Q: The target is an archaeal HTH arsR-type domain-containing protein.

Target sequence: MPLEKLFTGSATAKIIDVLWENQKTDLTLTEIANKAGIHYTSLMKALPLLERLGMVTMTRQVGNARLYKINKGDAMVKRLIKLLDELNARLAERKPVKKVIPVPKKISSSIPKSPRPGLEIRRNLDTAVSRISESDQS

Starting minibinder: SSSDDEDLDELDRILREDGIDESHAEPIFFAFMDLKAELGVTPREFRRSPRYRELAEAHRRAAAARAAA

This is the structural model for those sequences.
Amino acid sequence: MPLEKLFTGSATAKIIDVLWENQKTDLTLTEIANKAGIHYTSLMKALPLLERLGMVTMTRQVGNARLYKINKGDAMVKRLIKLLDELNARLAERKPVKKVIPVPKKISSSIPKSPRPGLEIRRNLDTAVSRISESDQS
Amino acid sequence: SSSDDEDLDELDRILREDGIDESHAEPIFFAFMDLKAELGVTPREFRRSPRYRELAEAHRRAAAARAAA
Repeated sequence: MPLEKLFTGSATAKIIDVLWENQKTDLTLTEIANKAGIHYTSLMKALPLLERLGMVTMTRQVGNARLYKINKGDAMVKRLIKLLDELNARLAERKPVKKVIPVPKKISSSIPKSPRPGLEIRRNLDTAVSRISESDQS
Repeated sequence: SSSDDEDLDELDRILREDGIDESHAEPIFFAFMDLKAELGVTPREFRRSPRYRELAEAHRRAAAARAAA
């Protein structure tokens, strides 16, 4: 439901998302309302503008039911579909880059810290190489 | 909201009063909007029309057929 993520709670956004997700088939208005999770009157209130703008079209009538589809032949709708494809892809990435907040630290750098006293012993290293820190091989 | 929105809300209330499930009810809503545009009917006037009775009956038959399938 990518468009509804931008326009939270919008019946129109939910309707567009449903028709975008179901581009391969037409749907009855009951099917649209159920998939969008909206009340039928909300769908009926939003539908006239979508039809007037050419975003949704009635494709056929079966008995008493009219079936609708997103109007892929319209240039604005083609751009909208590309936008929704991209928005959906971005929403599927891990959402927050979670604060990559660096954690610092070290103990006192300052400088001297003279490493580890007591170790007069191996010295070796030094220090600098604190890459040592690594001193793990990895 | 527009007067069409208020009329749609009233028609929804009428369907609930008449025990008509709104699933697959779009023919009833479209017939109302057509008669409102042509004749200026209110939802309550539409409810009393022969067209409403025909559509309500068709809706009940279709709902029974879906439940049997």

A: All structures and binding changes here are computed predictions, not measurements.

Q: What does L8A/D9S do in the binder's first helix?

A: Neither residue has a known partner, because the starting design cannot be placed reliably on the target. The mutant is predicted to weaken binding. Its position is also uncertain, so contacts offer no explanation, and the starting design stays.

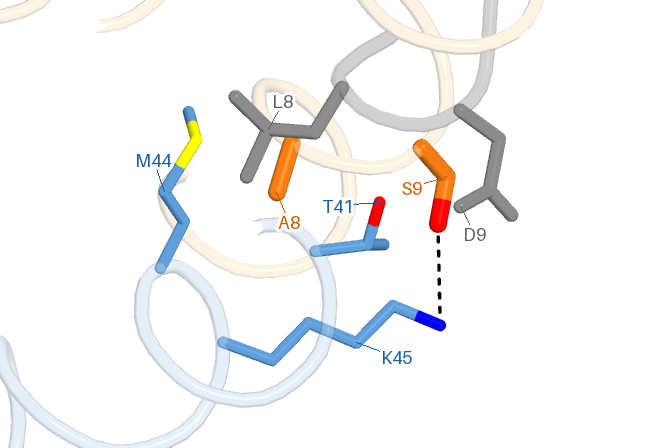
L8A/D9S is shown with target T41, M44 and K45, with old side chains gray, new ones orange and target residues blue. Dashes in these pictures mark polar contacts in a single prediction; some don't hold up in repeat predictions, and the text doesn't count them.

Q: And E22P/S23N, in a binder loop?

A: These residues also start without defined partners. Predicted affinity rises sharply, and the pair becomes the best design so far. The binder now has a definite position: P22 grazes target Y40 and T41, and N23 makes a backbone hydrogen bond with target T30. Proline may stiffen the loop and asparagine may suit its turn, but their contributions cannot be separated.

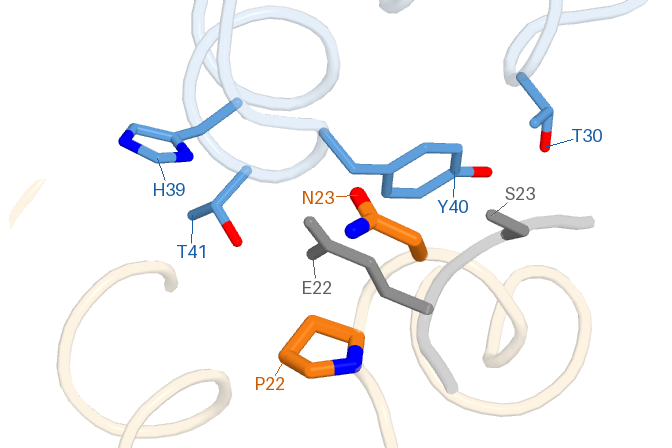
E22P/S23N is shown with target T30, H39, Y40 and T41.

Q: Building on that, what about E26K/A63R?

A: Binder E26, in the second helix, rests against target L29 and hydrogen-bonds to target Y40 and the backbone of R66. Binder A63, in the fourth helix, has no lasting partner. Predicted binding is much weaker, and the placement becomes uncertain. Lysine cannot accept hydrogen bonds as glutamate does, a plausible cause, though A63R may contribute. Neither swap is kept.

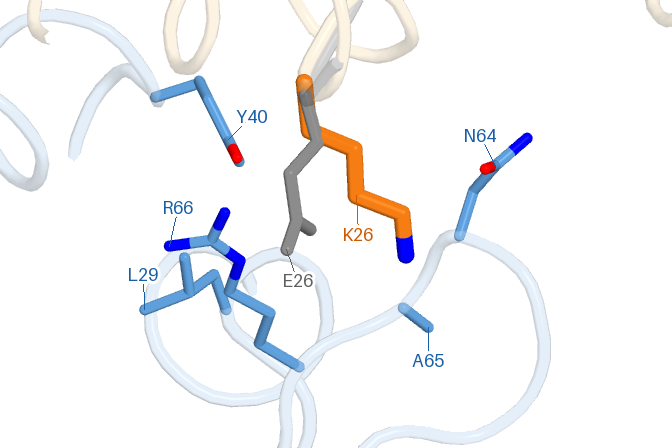
E26K, overlaid on the earlier design's pose, is shown with target L29, Y40, N64, A65 and R66.

Q: How does M33R fare?

A: Binder M33, further along the second helix, lies against target M44. The swap is predicted to strengthen binding and joins the best design so far. R33 forms a salt bridge with target E51, suggesting that a long, positive side chain reaches a partner that methionine cannot use.

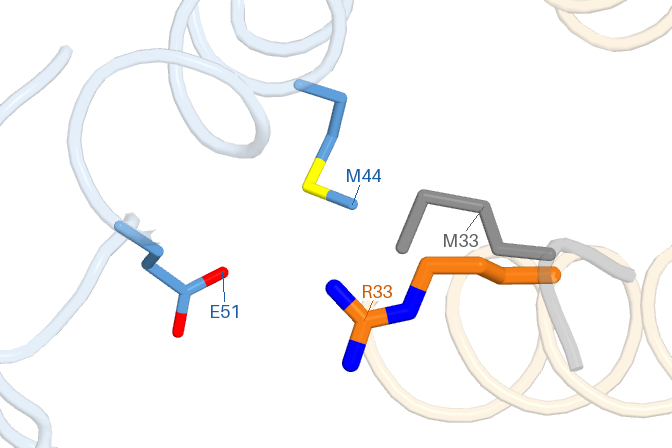
M33R is shown with target M44 and E51.

Q: What happens with F29L/F30Y?

A: In the second helix, binder F29 sits against target Y40, T41 and M44, and binder F30 against target L29, M44 and R66. Predicted affinity falls steeply, with no reliable placement, so both phenylalanines stay. Leucine may cover too little of the patch, or tyrosine's hydroxyl may fit poorly; either swap could be responsible.

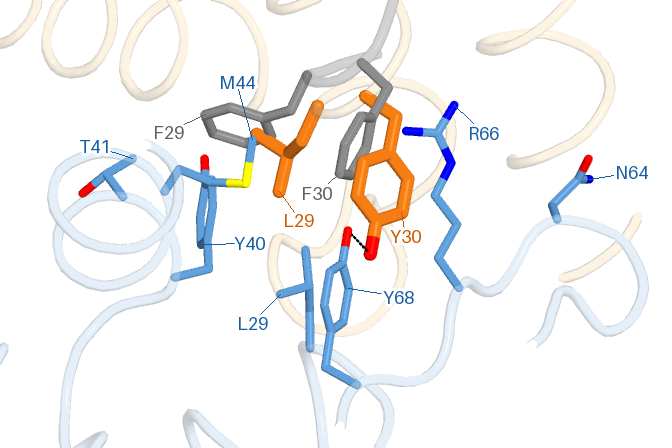
F29L/F30Y is shown with target L29, Y40, T41, M44, N64, R66 and Y68.

Q: What about E26Q?

A: Binder E26 leans on target Y40 and hydrogen-bonds to it and to the backbone of target R66. The swap is predicted to weaken binding greatly and is dropped. Q26 touches target L29 and Y40, but the hydrogen bonds disappear. Since glutamine is about the same size, the charged carboxylate seems to be what matters.

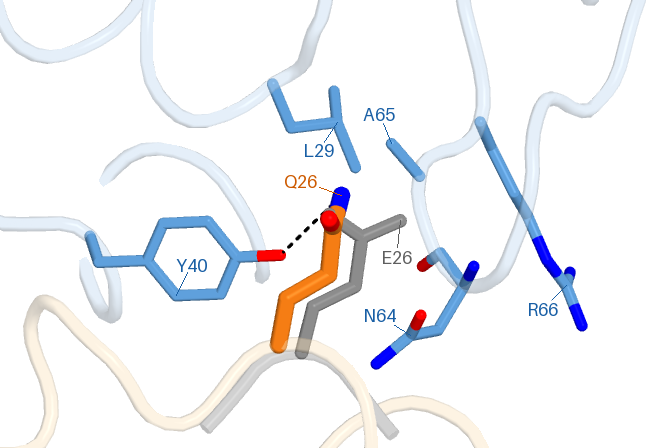
E26Q is shown with target L29, Y40, N64, A65 and R66.

Q: And L8A by itself?

A: In the best design so far, binder L8 nestles against target M44 and K45. Predicted affinity decreases greatly, and the binder no longer settles in a clear position. Alanine is probably too short to cover the methionine and the lysine's carbon chain. L8 stays.

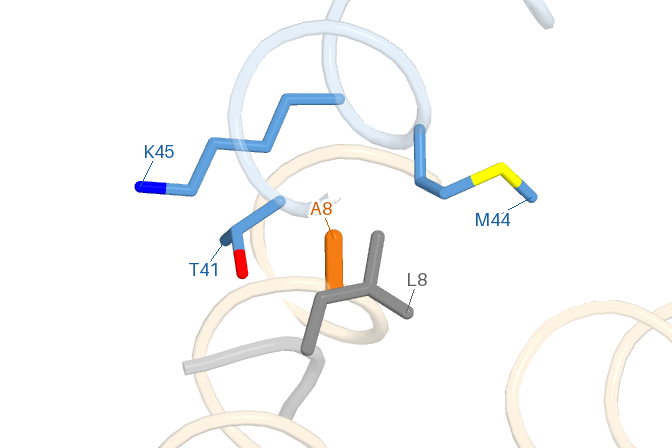
L8A is shown with target T41, M44 and K45.

Q: What does R33L do?

A: Binder R33 forms the salt bridge with target E51. With leucine, predicted binding is weaker, so arginine remains. Binder L33 only brushes target M44. Both nonpolar residues tried here trail arginine, which supports a role for the charge pairing.

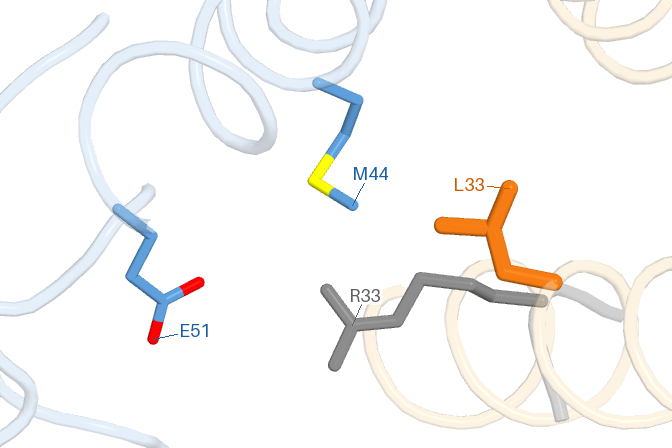
R33L is shown with target M44 and E51.

Q: How about E26D?

A: Binder E26 still has its hydrogen bonds to target Y40 and the R66 backbone. Predicted affinity falls a long way, the placement turns uncertain, and the swap is discarded. Aspartate keeps the charge but is one carbon shorter. Taken with E26Q, this suggests that the site needs both charge and reach.

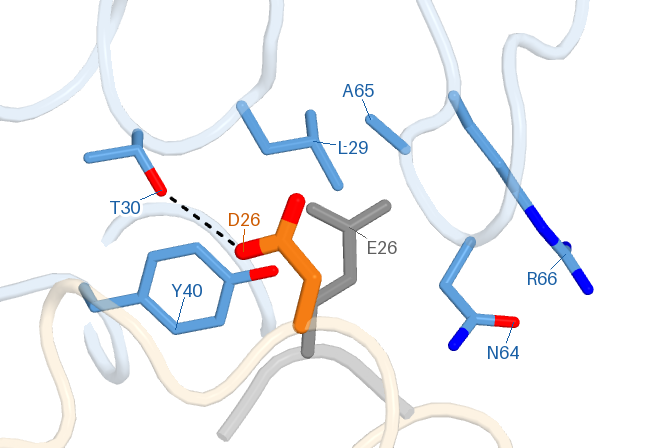
E26D is shown with target L29, T30, Y40, N64, A65 and R66.

Q: What comes of N23W in the loop?

A: Binder N23 has a backbone hydrogen bond with target T30. Predicted binding is far weaker, so asparagine stays. W23 preserves that bond and adds contact with target A33, N34, I38 and H39, while binder R16 gains a hydrogen bond to H39. These gains do not explain the result, though the bulky ring might disturb how the loop sits.

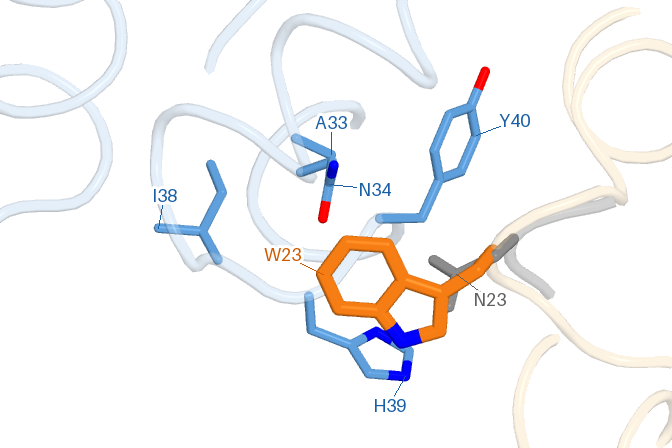
N23W is shown with target A33, N34, I38, H39 and Y40.

Q: And E26G/F29L together?

A: Binder E26 bonds to target Y40 and the R66 backbone, while binder F29 covers target Y40, T41 and M44. The mutant is predicted to weaken binding greatly and is set aside. It has no dependable placement. Glycine removes the carboxylate and may loosen the helix, while leucine offers less surface, but the blame cannot be divided.

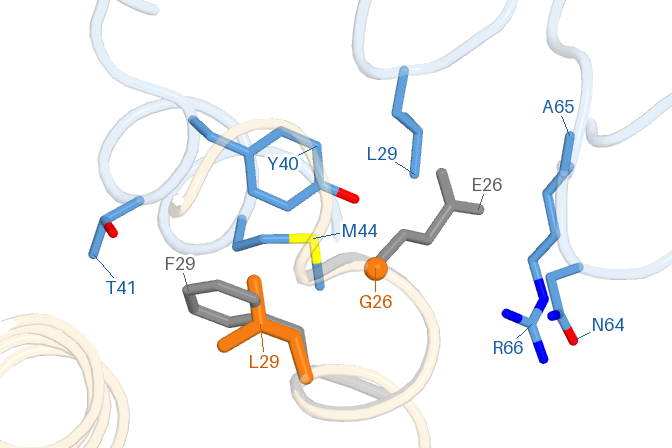
E26G/F29L, overlaid on the earlier design's pose, is shown with target L29, Y40, T41, M44, N64, A65 and R66.

Q: What about F30L?

A: Binder F30 touches target L29, M44 and R66. Predicted affinity increases, and the swap enters the best design so far. Of those partners, binder L30 keeps only R66. Binder E26 trades its bond to the R66 backbone for bonds to the side chain and backbone of target T30, and binder D34 gains a salt bridge with R66. The smaller residue may let the helix settle where these polar pairings can form.

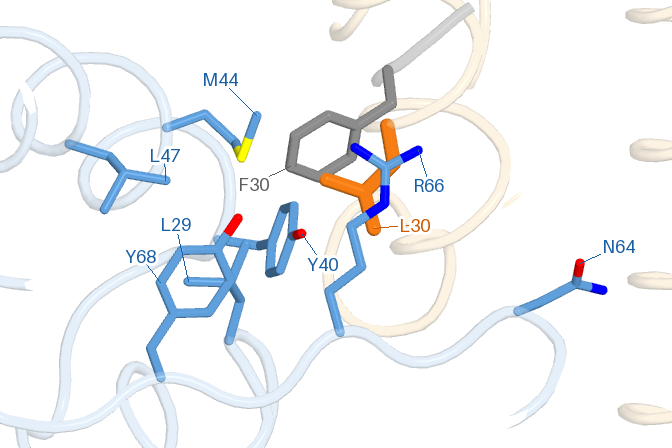
F30L is shown with target L29, Y40, M44, L47, N64, R66 and Y68.

Q: How does L30I compare?

A: Binder L30 lies along target R66. Predicted binding is much weaker with isoleucine, so leucine is retained. I30 also touches R66, so the contacts do not account for the difference. Isoleucine branches closer to the backbone, which may fit this helical site less well.

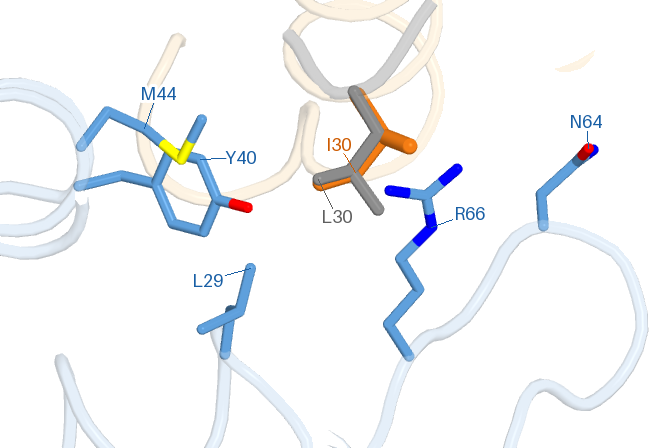
L30I is shown with target L29, Y40, M44, N64 and R66.

Q: What does P22Y do?

A: Binder P22 makes only light contact with target Y40 and T41. Predicted affinity drops sharply, and the binder's position becomes unclear. With so little direct contact to lose, proline may matter mainly for shaping the loop, or tyrosine may be too large. P22 stays.

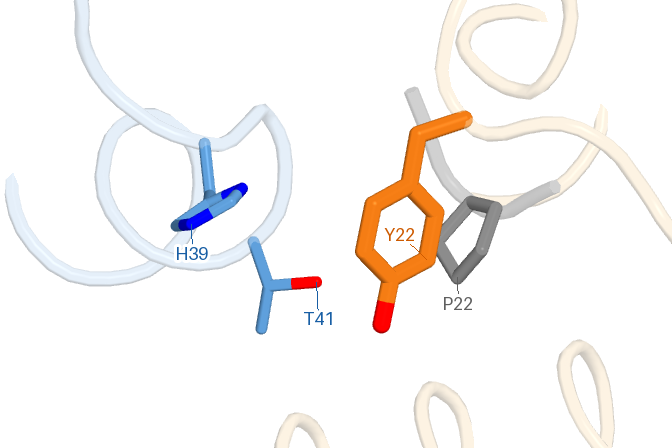
P22Y, overlaid on the earlier design's pose, is shown with target H39 and T41.

Q: And D5Q?

A: Binder D5, early in the first helix, rests against target K45. The swap is predicted to weaken binding substantially, leaving no reliable placement, and is not kept. A negative charge may help beside the lysine, and aspartate can also stabilize the start of a helix, but this light evidence does not settle the cause.

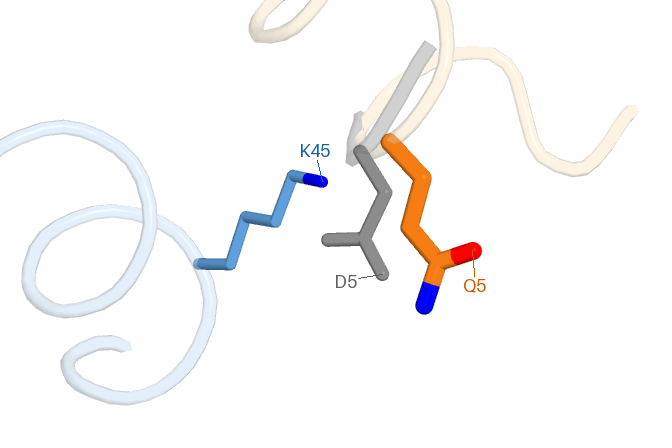
D5Q, overlaid on the earlier design's pose, is shown with target K45.

Q: What happens with L8F/L30Q?

A: Binder L8 touches target M44 and K45, and binder L30 touches target R66. Predicted affinity decreases greatly, so both leucines stay. F8 keeps the same partners, and Q30 stays against R66 while hydrogen-bonding to it and to target Y68. Binder E26 gains a bond to the backbone of target L29, but binder F29 loses touch with target T41. That shift may signal a poorer fit, though it cannot be pinned on either swap.

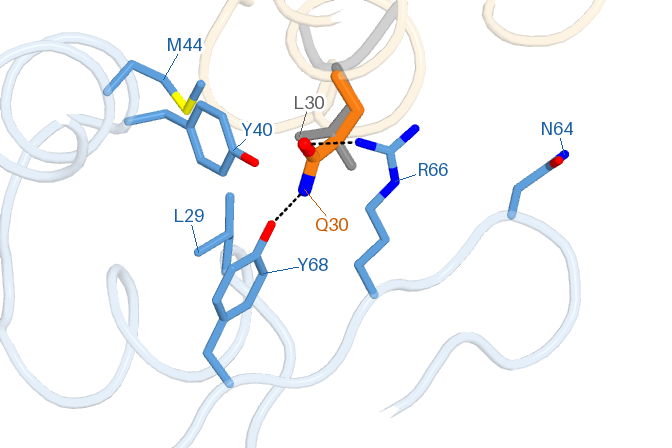
L30Q is shown with target L29, Y40, M44, N64, R66 and Y68.

Q: Which design is best overall?

A: The one carrying E22P/S23N/F30L/M33R. Its predicted binding is far stronger than the starting design's, and its interface is modelled with confidence.

Final sequence: SSSDDEDLDELDRILREDGIDPNHAEPIFLAFRDLKAELGVTPREFRRSPRYRELAEAHRRAAAARAAA

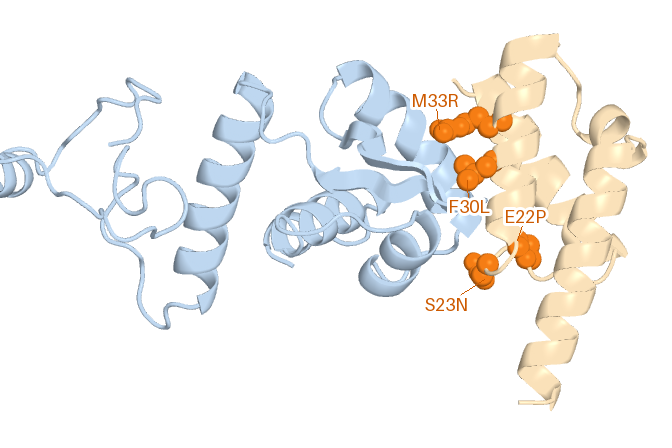
The final complex is shown with the target pale blue, the binder pale orange and side chains that differ from the start as orange spheres.

Q: What does this target want from a binder?

A: The predictions favor a nonpolar center surrounded by well-placed charges. Binder L8 and F29 cover the target helix bearing Y40, T41, M44 and K45. Leucine is preferred to alanine at position 8, while the case for F29 is less direct, since it only changes alongside other swaps. In the binder's first helix, D5 lies against target K45, D9 forms a salt bridge with it, and D12 hydrogen-bonds to target T41.

In the binder's second helix, position 26 favors glutamate, which ends up bonded to target T30 and nestled against target L29 and Y40. Position 30 favors leucine beside target R66, which also pairs with binder D34. Position 33 favors arginine, which reaches target E51 and Y68 despite lying near the like charge of R66. The binder loop does best with P22 and N23, the latter bonded to the backbone of target Y40 in the final model.

The predictions argue against shortening or neutralizing binder E26, trimming L8, replacing D5 with glutamine, placing isoleucine at 30 or a nonpolar residue at 33, and putting large aromatic rings at 22 or 23. Extra contacts alone are a poor guide to predicted affinity here.